Predicted effects of mutations in a nanobody designed against a SelB winged helix protein

The target is a bacterial translation elongation factor SelB winged helix type 3 domain-containing protein.

Target sequence: MRIDEVLQRIQGEYVEMPGLRLTAAQAQRLWGFERDVCNALLGALVDAKFLAQTRDGAFIRLDGARPTRSAVVKHGQNLAAA

Starting nanobody (VHH), numbered sequentially along the chain: EVQLLESGGGEVQPGGSLRLSCAASGFTDSSHIRSWYRQAPGKQREWVSVIFLSGRTFYAESVKGRFTISRDNAKNTLYLQMSSLRAEDTAVYYCAKIMLGGSHIYGQYWGQGTLVTVKP

A model of the two together, with the target as the first chain:
């Protein structure tokens, strides 16, 4: 599991399906991660202000939120060679 | 300049222990995810462990019960306590940091790695 790729995929799902609304249980069934892992991933996107959590526990795209791509960052040759 | 620097690798006997450290500098983000990955010779880099901003931790099945991820936010340092080491744990270990903020994922940063060798 590459955490950055998983987060990008989750953001992509919300962009491709306007109005998408998932509980952690639905995300578990959709993506196959354990419930607690789904909560942590979705919670990270709430912390980033891409998602909001409704009163009944669903995660929805925050109004005006935009996804961004993970950048390949070169800074002082910190990346391992392929 | 943002940097991640791993340390603490070395040679160890099967059943032994090591503690890896990852010092982070130059980061000013408000939320982030810290993780460990490893790459054995001739294999793809694989995820080992993650700690979220909330403090929740998760582990790959192959290391669960043997490795513990932790952090010291005051020192901006991530740790991996490894115990009951096995030959298959031999790899270069990388720390990673995902910066989150302001409706964006800004990217994932990698260190250069630290080598752990578990002698057969």
């Amino acid at each position: 599991m590459r955490i950055d790729e998983v987060l990008q995929r989750i953001q992509g799902e919300y962009v491709e399906m306007p109005g998408l609304r998932l509980t952690a249980a639905q995300a578990q069934r959709l993506w196959g991660f354990e419930r607690d892992v789904c909560n942590a991933l979705l919670g990270a996107l709430v912390d980033a202000k891409f998602l909001a959590q409704t009163r009944d526990g669903a995660f929805i795209r925050l109004d005006g939120a935009r996804p961004t791509r993970s950048a390949v960052v070169k800074h002082g040759q910190n990346l391992a060679a392929a | 300049e943002v940097q991640l620097l791993e340390s603490g690798g070395g040679e160890v006997q099967p059943g032994g222990s090591l503690r890896l450290s990852c010092a982070a500098s130059g980061f000013t983000d408000s939320s982030h995810i810290r993780s460990w990955y490893r790459q054995a010779p001739g294999k793809q880099r694989e995820w080992v462990s993650v700690i979220f901003l909330s403090g929740r931790t998760f582990y790959a099945e192959s290391v669960k019960g043997r490795f513990t991820i932790s952090r010291d936010n005051a020192k901006n340092t991530l740790y991996l306590q490894m115990s009951s080491l096995r030959a298959e744990d031999t790899a270069v270990y990388y720390c990673a940091k995902i910066m989150l903020g302001g409706s964006h994922i800004y990217g994932q940063y990698w260190g250069q790695g630290t080598l752990v060798t578990v002698k057969p």

All structures and outcomes described here are computational predictions, and none has been tested experimentally.

The first variant carries S103G in CDR3 of the binder and ranks higher than the starting design. Serine and glycine make the same main-chain hydrogen bond to the backbone of target A48, so that bond does not need the serine side chain. Nearby, binder L100 gains a contact with the same alanine. The flexibility of glycine may let the loop settle more closely against this helical part of the target. The variant becomes the template, the design on which further mutations are made.

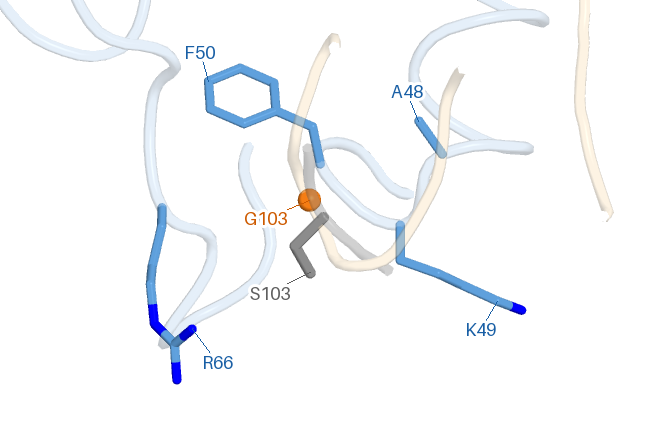
S103G beside target A48, K49, F50 and R66, with the old side chain in gray, the new residue in orange and target residues in blue. Dashes in these pictures mark polar contacts in a single prediction; the text goes by what most predictions agree on, which may be fewer bonds.

At the adjacent CDR3 position, G102P leaves the ranking essentially unchanged. Glycine only grazes target A48, and proline makes similarly marginal contact with target A48 and K49. A new contact between binder Y109 and target H75 brings no evident benefit. The loop appears to tolerate a more rigid residue here, and the template keeps G102.

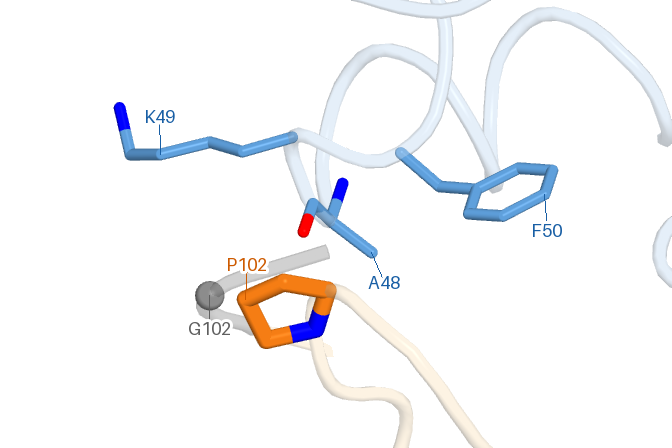
G102P with target A48, K49 and F50.

I98L, also in CDR3, is strongly disfavored by the calculation. In the template, I98 rests against I3 and D4 in the target's N-terminal helix, whereas the leucine variant cannot be placed reliably on the target. The two side chains have the same size and similar hydrophobicity, which suggests that the β-branched shape of isoleucine matters for this fit. I98 is retained.

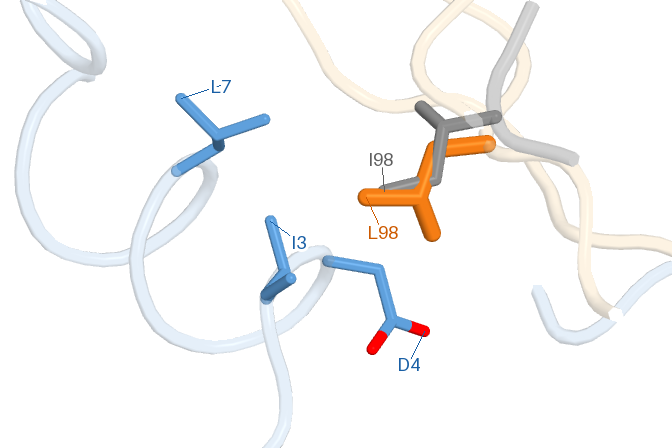
I98L laid onto the template's pose, with target I3, D4 and L7.

With Q108E in CDR3, the modelled interface deteriorates. Glutamine lies against target D4, while glutamate forms a salt bridge with target R29 as the nanobody takes up a different pose. A negative charge beside the aspartate would probably be repelled in the original arrangement, and the new ion pair apparently does not compensate. The mutation is discarded.

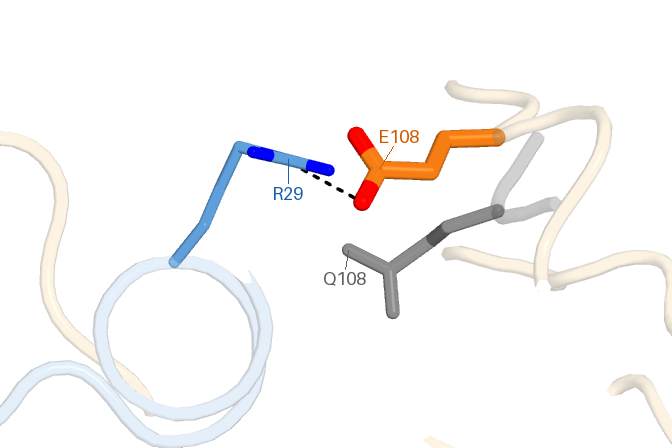
Q108E and target R29, with the template binder laid onto the variant's pose.

The CDR2 mutation F58K ranks far lower than the template. The phenylalanine ring covers D36, V37 and A40 on a target helix, and with lysine the calculation finds no dependable arrangement of the complex. A flexible, charged side chain is probably a poor substitute for a flat ring over the small nonpolar valine and alanine. F58 stays.

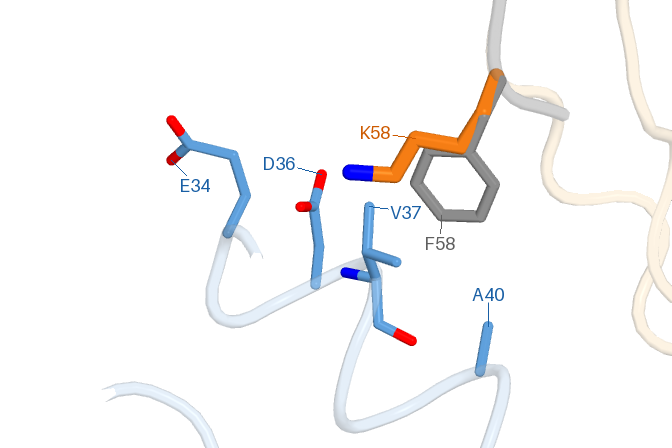
F58K superimposed on the template's pose, with target E34, D36, V37 and A40.

Introducing I105H into CDR3 lowers the ranking sharply. Isoleucine contacts target L7 and L45, which form a hydrophobic patch on the helices, and the position of the histidine variant on the target is uncertain. The polar imidazole ring is likely a poor match for these leucines. The template keeps I105.

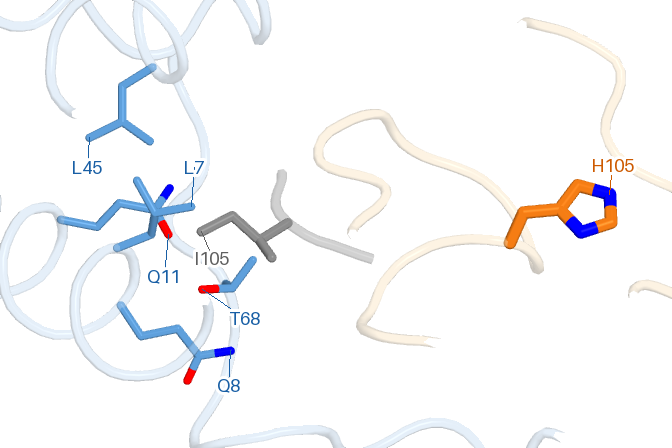
I105H laid onto the template's pose, with target L7, Q8, Q11, L45 and T68.

H104W, one residue earlier in CDR3, is strongly favored by the calculation. Histidine only brushes target A48 and T68, whereas tryptophan lies against target Q11, V15 and F50. The larger indole ring plausibly covers a partly hydrophobic surface that histidine leaves unused. The pose also shifts. Binder I105 gains a contact with target D4 and a hydrogen bond from its backbone to target Q8, and the backbone of binder Q108 now bonds to target D4. The main-chain bond between binder G103 and target A48 is lost, a cost apparently outweighed by the closer engagement of the N-terminal helix. This variant, carrying S103G and H104W, becomes the template.

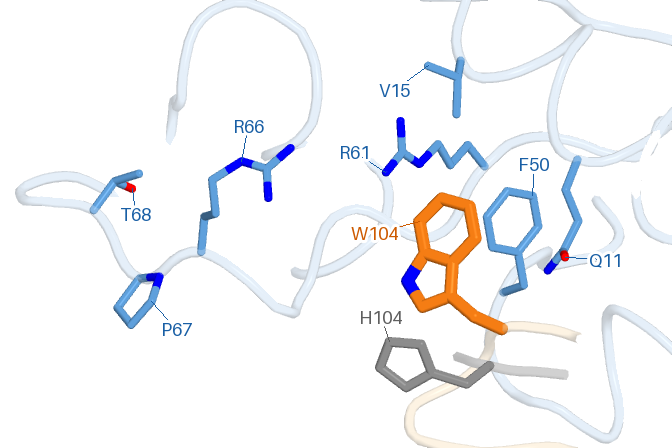
H104W among target Q11, V15, F50, R61, R66, P67 and T68.

On this template, the CDR3 mutation G103R is neither favored nor disfavored. In the shifted pose, the glycine backbone hydrogen bonds to target Q11. Arginine preserves that bond, adds one to the backbone of target K49 and lies along target K49 and F50. The extra contacts bring no net gain, perhaps because ordering a long, charged side chain beside a lysine offsets them. G103 is retained.

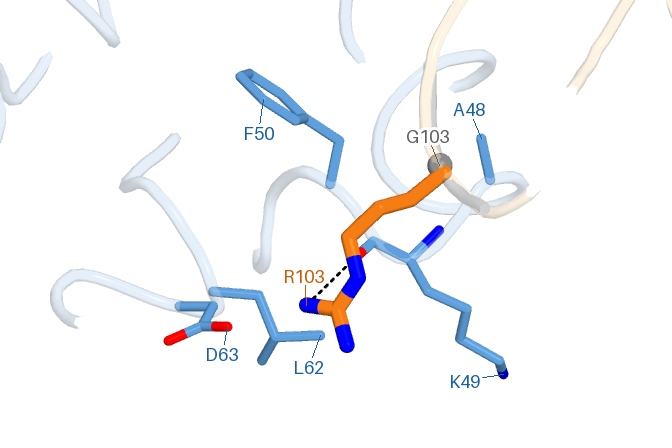
G103R with target A48, K49, F50, L62 and D63.

The variant with I98W in CDR3 ranks far below the template. Isoleucine still sits against target I3 and D4, and with tryptophan no well-defined complex is predicted. The indole may be too bulky for the site, but size alone cannot explain the similar result with leucine. Together the two variants point to a need for the particular shape of isoleucine, which stays in place.

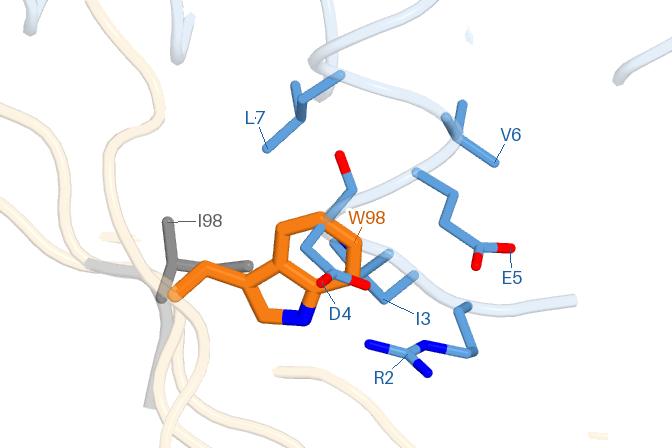
I98W superimposed on the template's pose, with target residues R2 through L7.

The calculation strongly disfavors I105N in CDR3. The isoleucine now contacts target D4, L7 and Q8, and its backbone hydrogen bonds to target Q8 and Q11. Asparagine could in principle make the same backbone bonds, yet the variant has no reliable placement. As with histidine, a polar side chain probably gives up the nonpolar contact with target L7 that helps hold this stretch of backbone in position. The mutation is not kept.

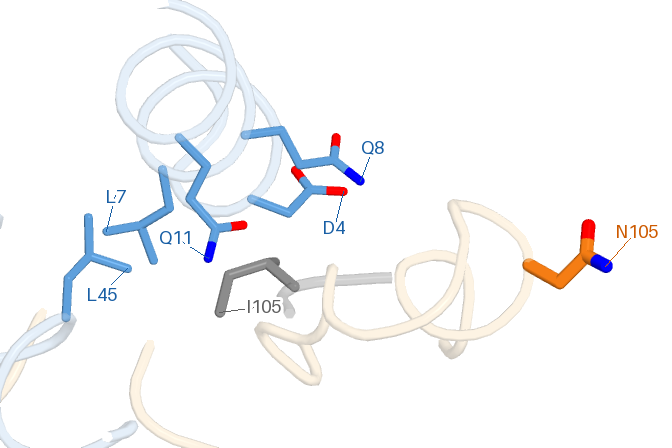
I105N laid onto the template's pose, with target D4, L7, Q8, Q11 and L45.

When G107R is made in CDR3, the modelled interface deteriorates. Glycine lies at the edge of contact with target D4 and Q8, and arginine finds no consistent partner despite the nearby aspartate. The pose shifts, binder G103 loses its bond to target Q11, and binder W104 parts from target Q11 and V15. The loop may need the small size or backbone freedom of glycine to present the tryptophan to the target. The template keeps G107.

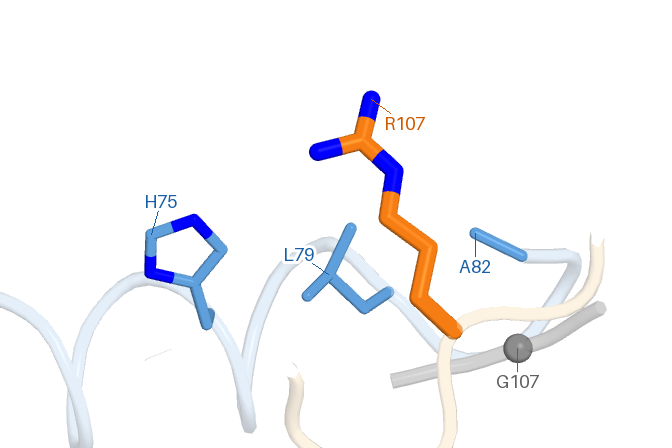
G107R with target H75, L79 and A82, the template binder being laid onto the variant's pose.

V50L, in CDR2, ranks far lower. Both valine and leucine touch target I3, so the contacts do not explain the drop. One possibility is that the longer leucine fits awkwardly in a space suited to the compact, β-branched valine. V50 is retained.

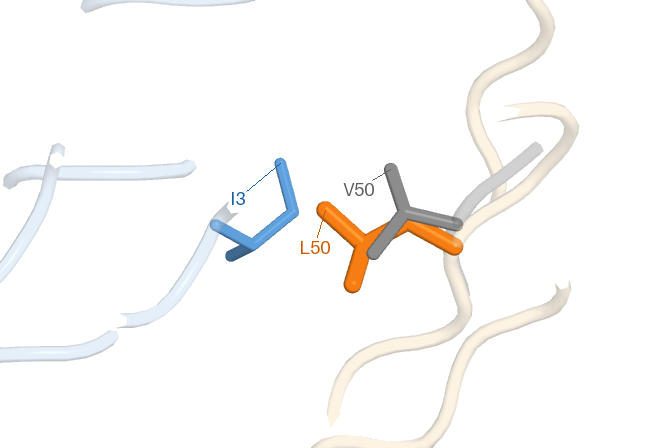
V50L beside target I3.

The calculation favors L53G, another CDR2 mutation. Leucine lies against target D47, whereas glycine has no persistent contact with the target. No new interaction accounts for the gain. Removing a hydrophobic group from beside a carboxylate may leave the charge better solvated, or glycine may relax the CDR2 turn. L53G joins S103G and H104W in the template.

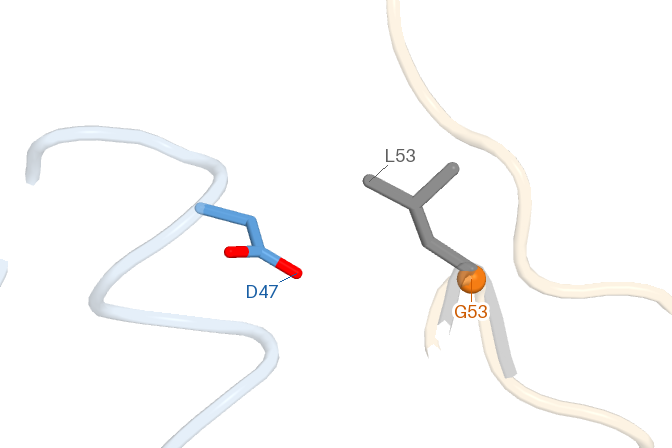
L53G beside target D47.

In CDR1, R34M makes no appreciable difference to the ranking. Neither arginine nor methionine contacts the target consistently, so the positive charge here appears to contribute little to the modelled interface. The template keeps R34.

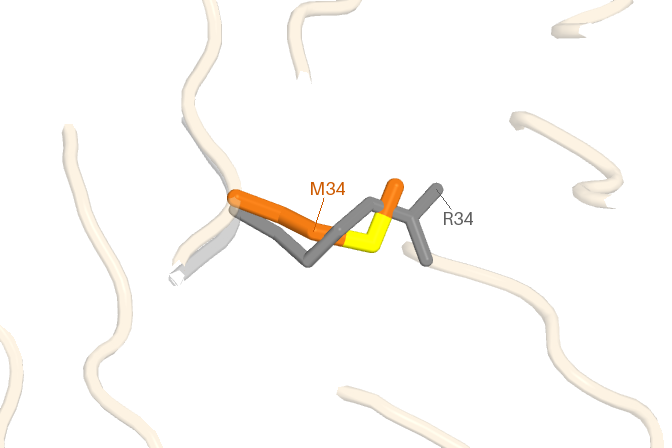
R34M, with the template binder laid onto the variant's pose and no target residue near enough to draw.

The CDR3 variant M99G ranks about level with the template. Although this position lies between the interface residues I98 and L100 of the binder, neither methionine nor glycine maintains a contact with the target. The side chain probably points away from the interface, which would explain why its removal is tolerated. The mutation is not carried forward.

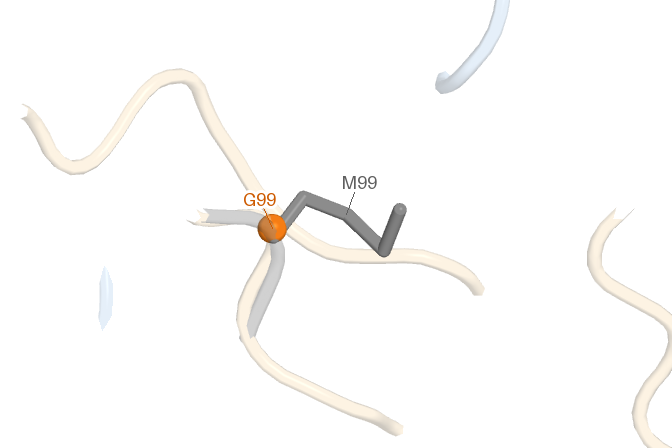
M99G, with the template binder superimposed on the variant's pose and no target residue within drawing range.

With V50Y in CDR2, the ranking falls steeply. Valine contacts target I3, while the tyrosine variant yields no trustworthy pose. Since both leucine and tyrosine are larger than valine and both are strongly disfavored, space at this position is likely limited. V50 stays.

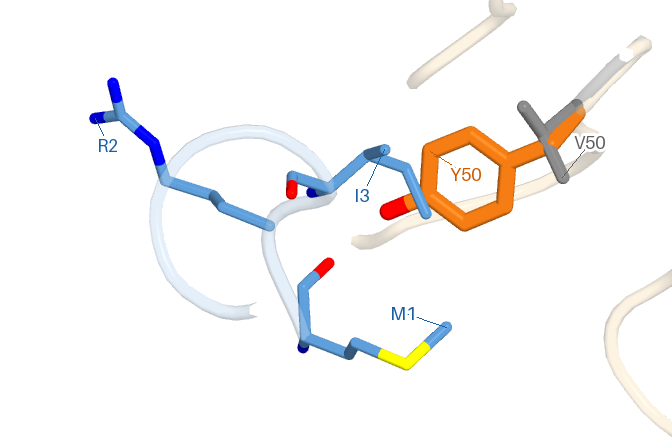
V50Y laid onto the template's pose, with target M1, R2 and I3.

The best design of the series carries S103G, H104W and L53G. It ranks far higher than the starting nanobody, and its interface is predicted with confidence.

Final sequence: EVQLLESGGGEVQPGGSLRLSCAASGFTDSSHIRSWYRQAPGKQREWVSVIFGSGRTFYAESVKGRFTISRDNAKNTLYLQMSSLRAEDTAVYYCAKIMLGGGWIYGQYWGQGTLVTVKP

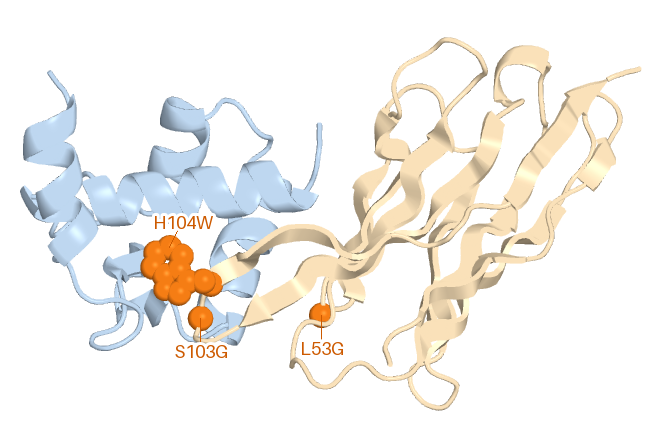
The whole final complex, with the target in pale blue, the binder in pale orange and the mutated residues G53, G103 and W104 as orange spheres.

The predictions favor a binder that covers the nonpolar faces of the target's helices with closely fitted hydrophobic side chains. In CDR3, the largest gain comes from tryptophan at position 104, which in the final model contacts target Q11, V15, F50 and R66 and hydrogen bonds to the backbone of target A65. Isoleucine is preferred at binder position 98, against target I3, D4 and L7, and at position 105, against target D4, L7 and Q8. The backbone of binder G103, I105 and Q108 supplies hydrogen bonds along the same helix, and at position 108 neutral glutamine suits target D4 better than glutamate.

In CDR2, the predictions favor a compact valine at position 50 against target I3, and an aromatic ring at position 58 over target D36, V37 and A40. Other contacts complete the modelled interface but are not probed by mutation. Binder framework residues Y37 and W47 meet target M1 to I3, binder F52 covers target A40, L41 and A44, binder R56 forms a salt bridge with target D36, and binder L100 rests on target A48.

Glycine is preferred to leucine at binder position 53, to arginine at 107 and to serine at 103, where arginine does about as well as glycine. The mutations tried at positions 34, 99 and 102 make little difference. The predictions argue against polar residues at 105, lysine at 58, a negative charge at 108, larger side chains at 50, and even a conservative change of shape at 98.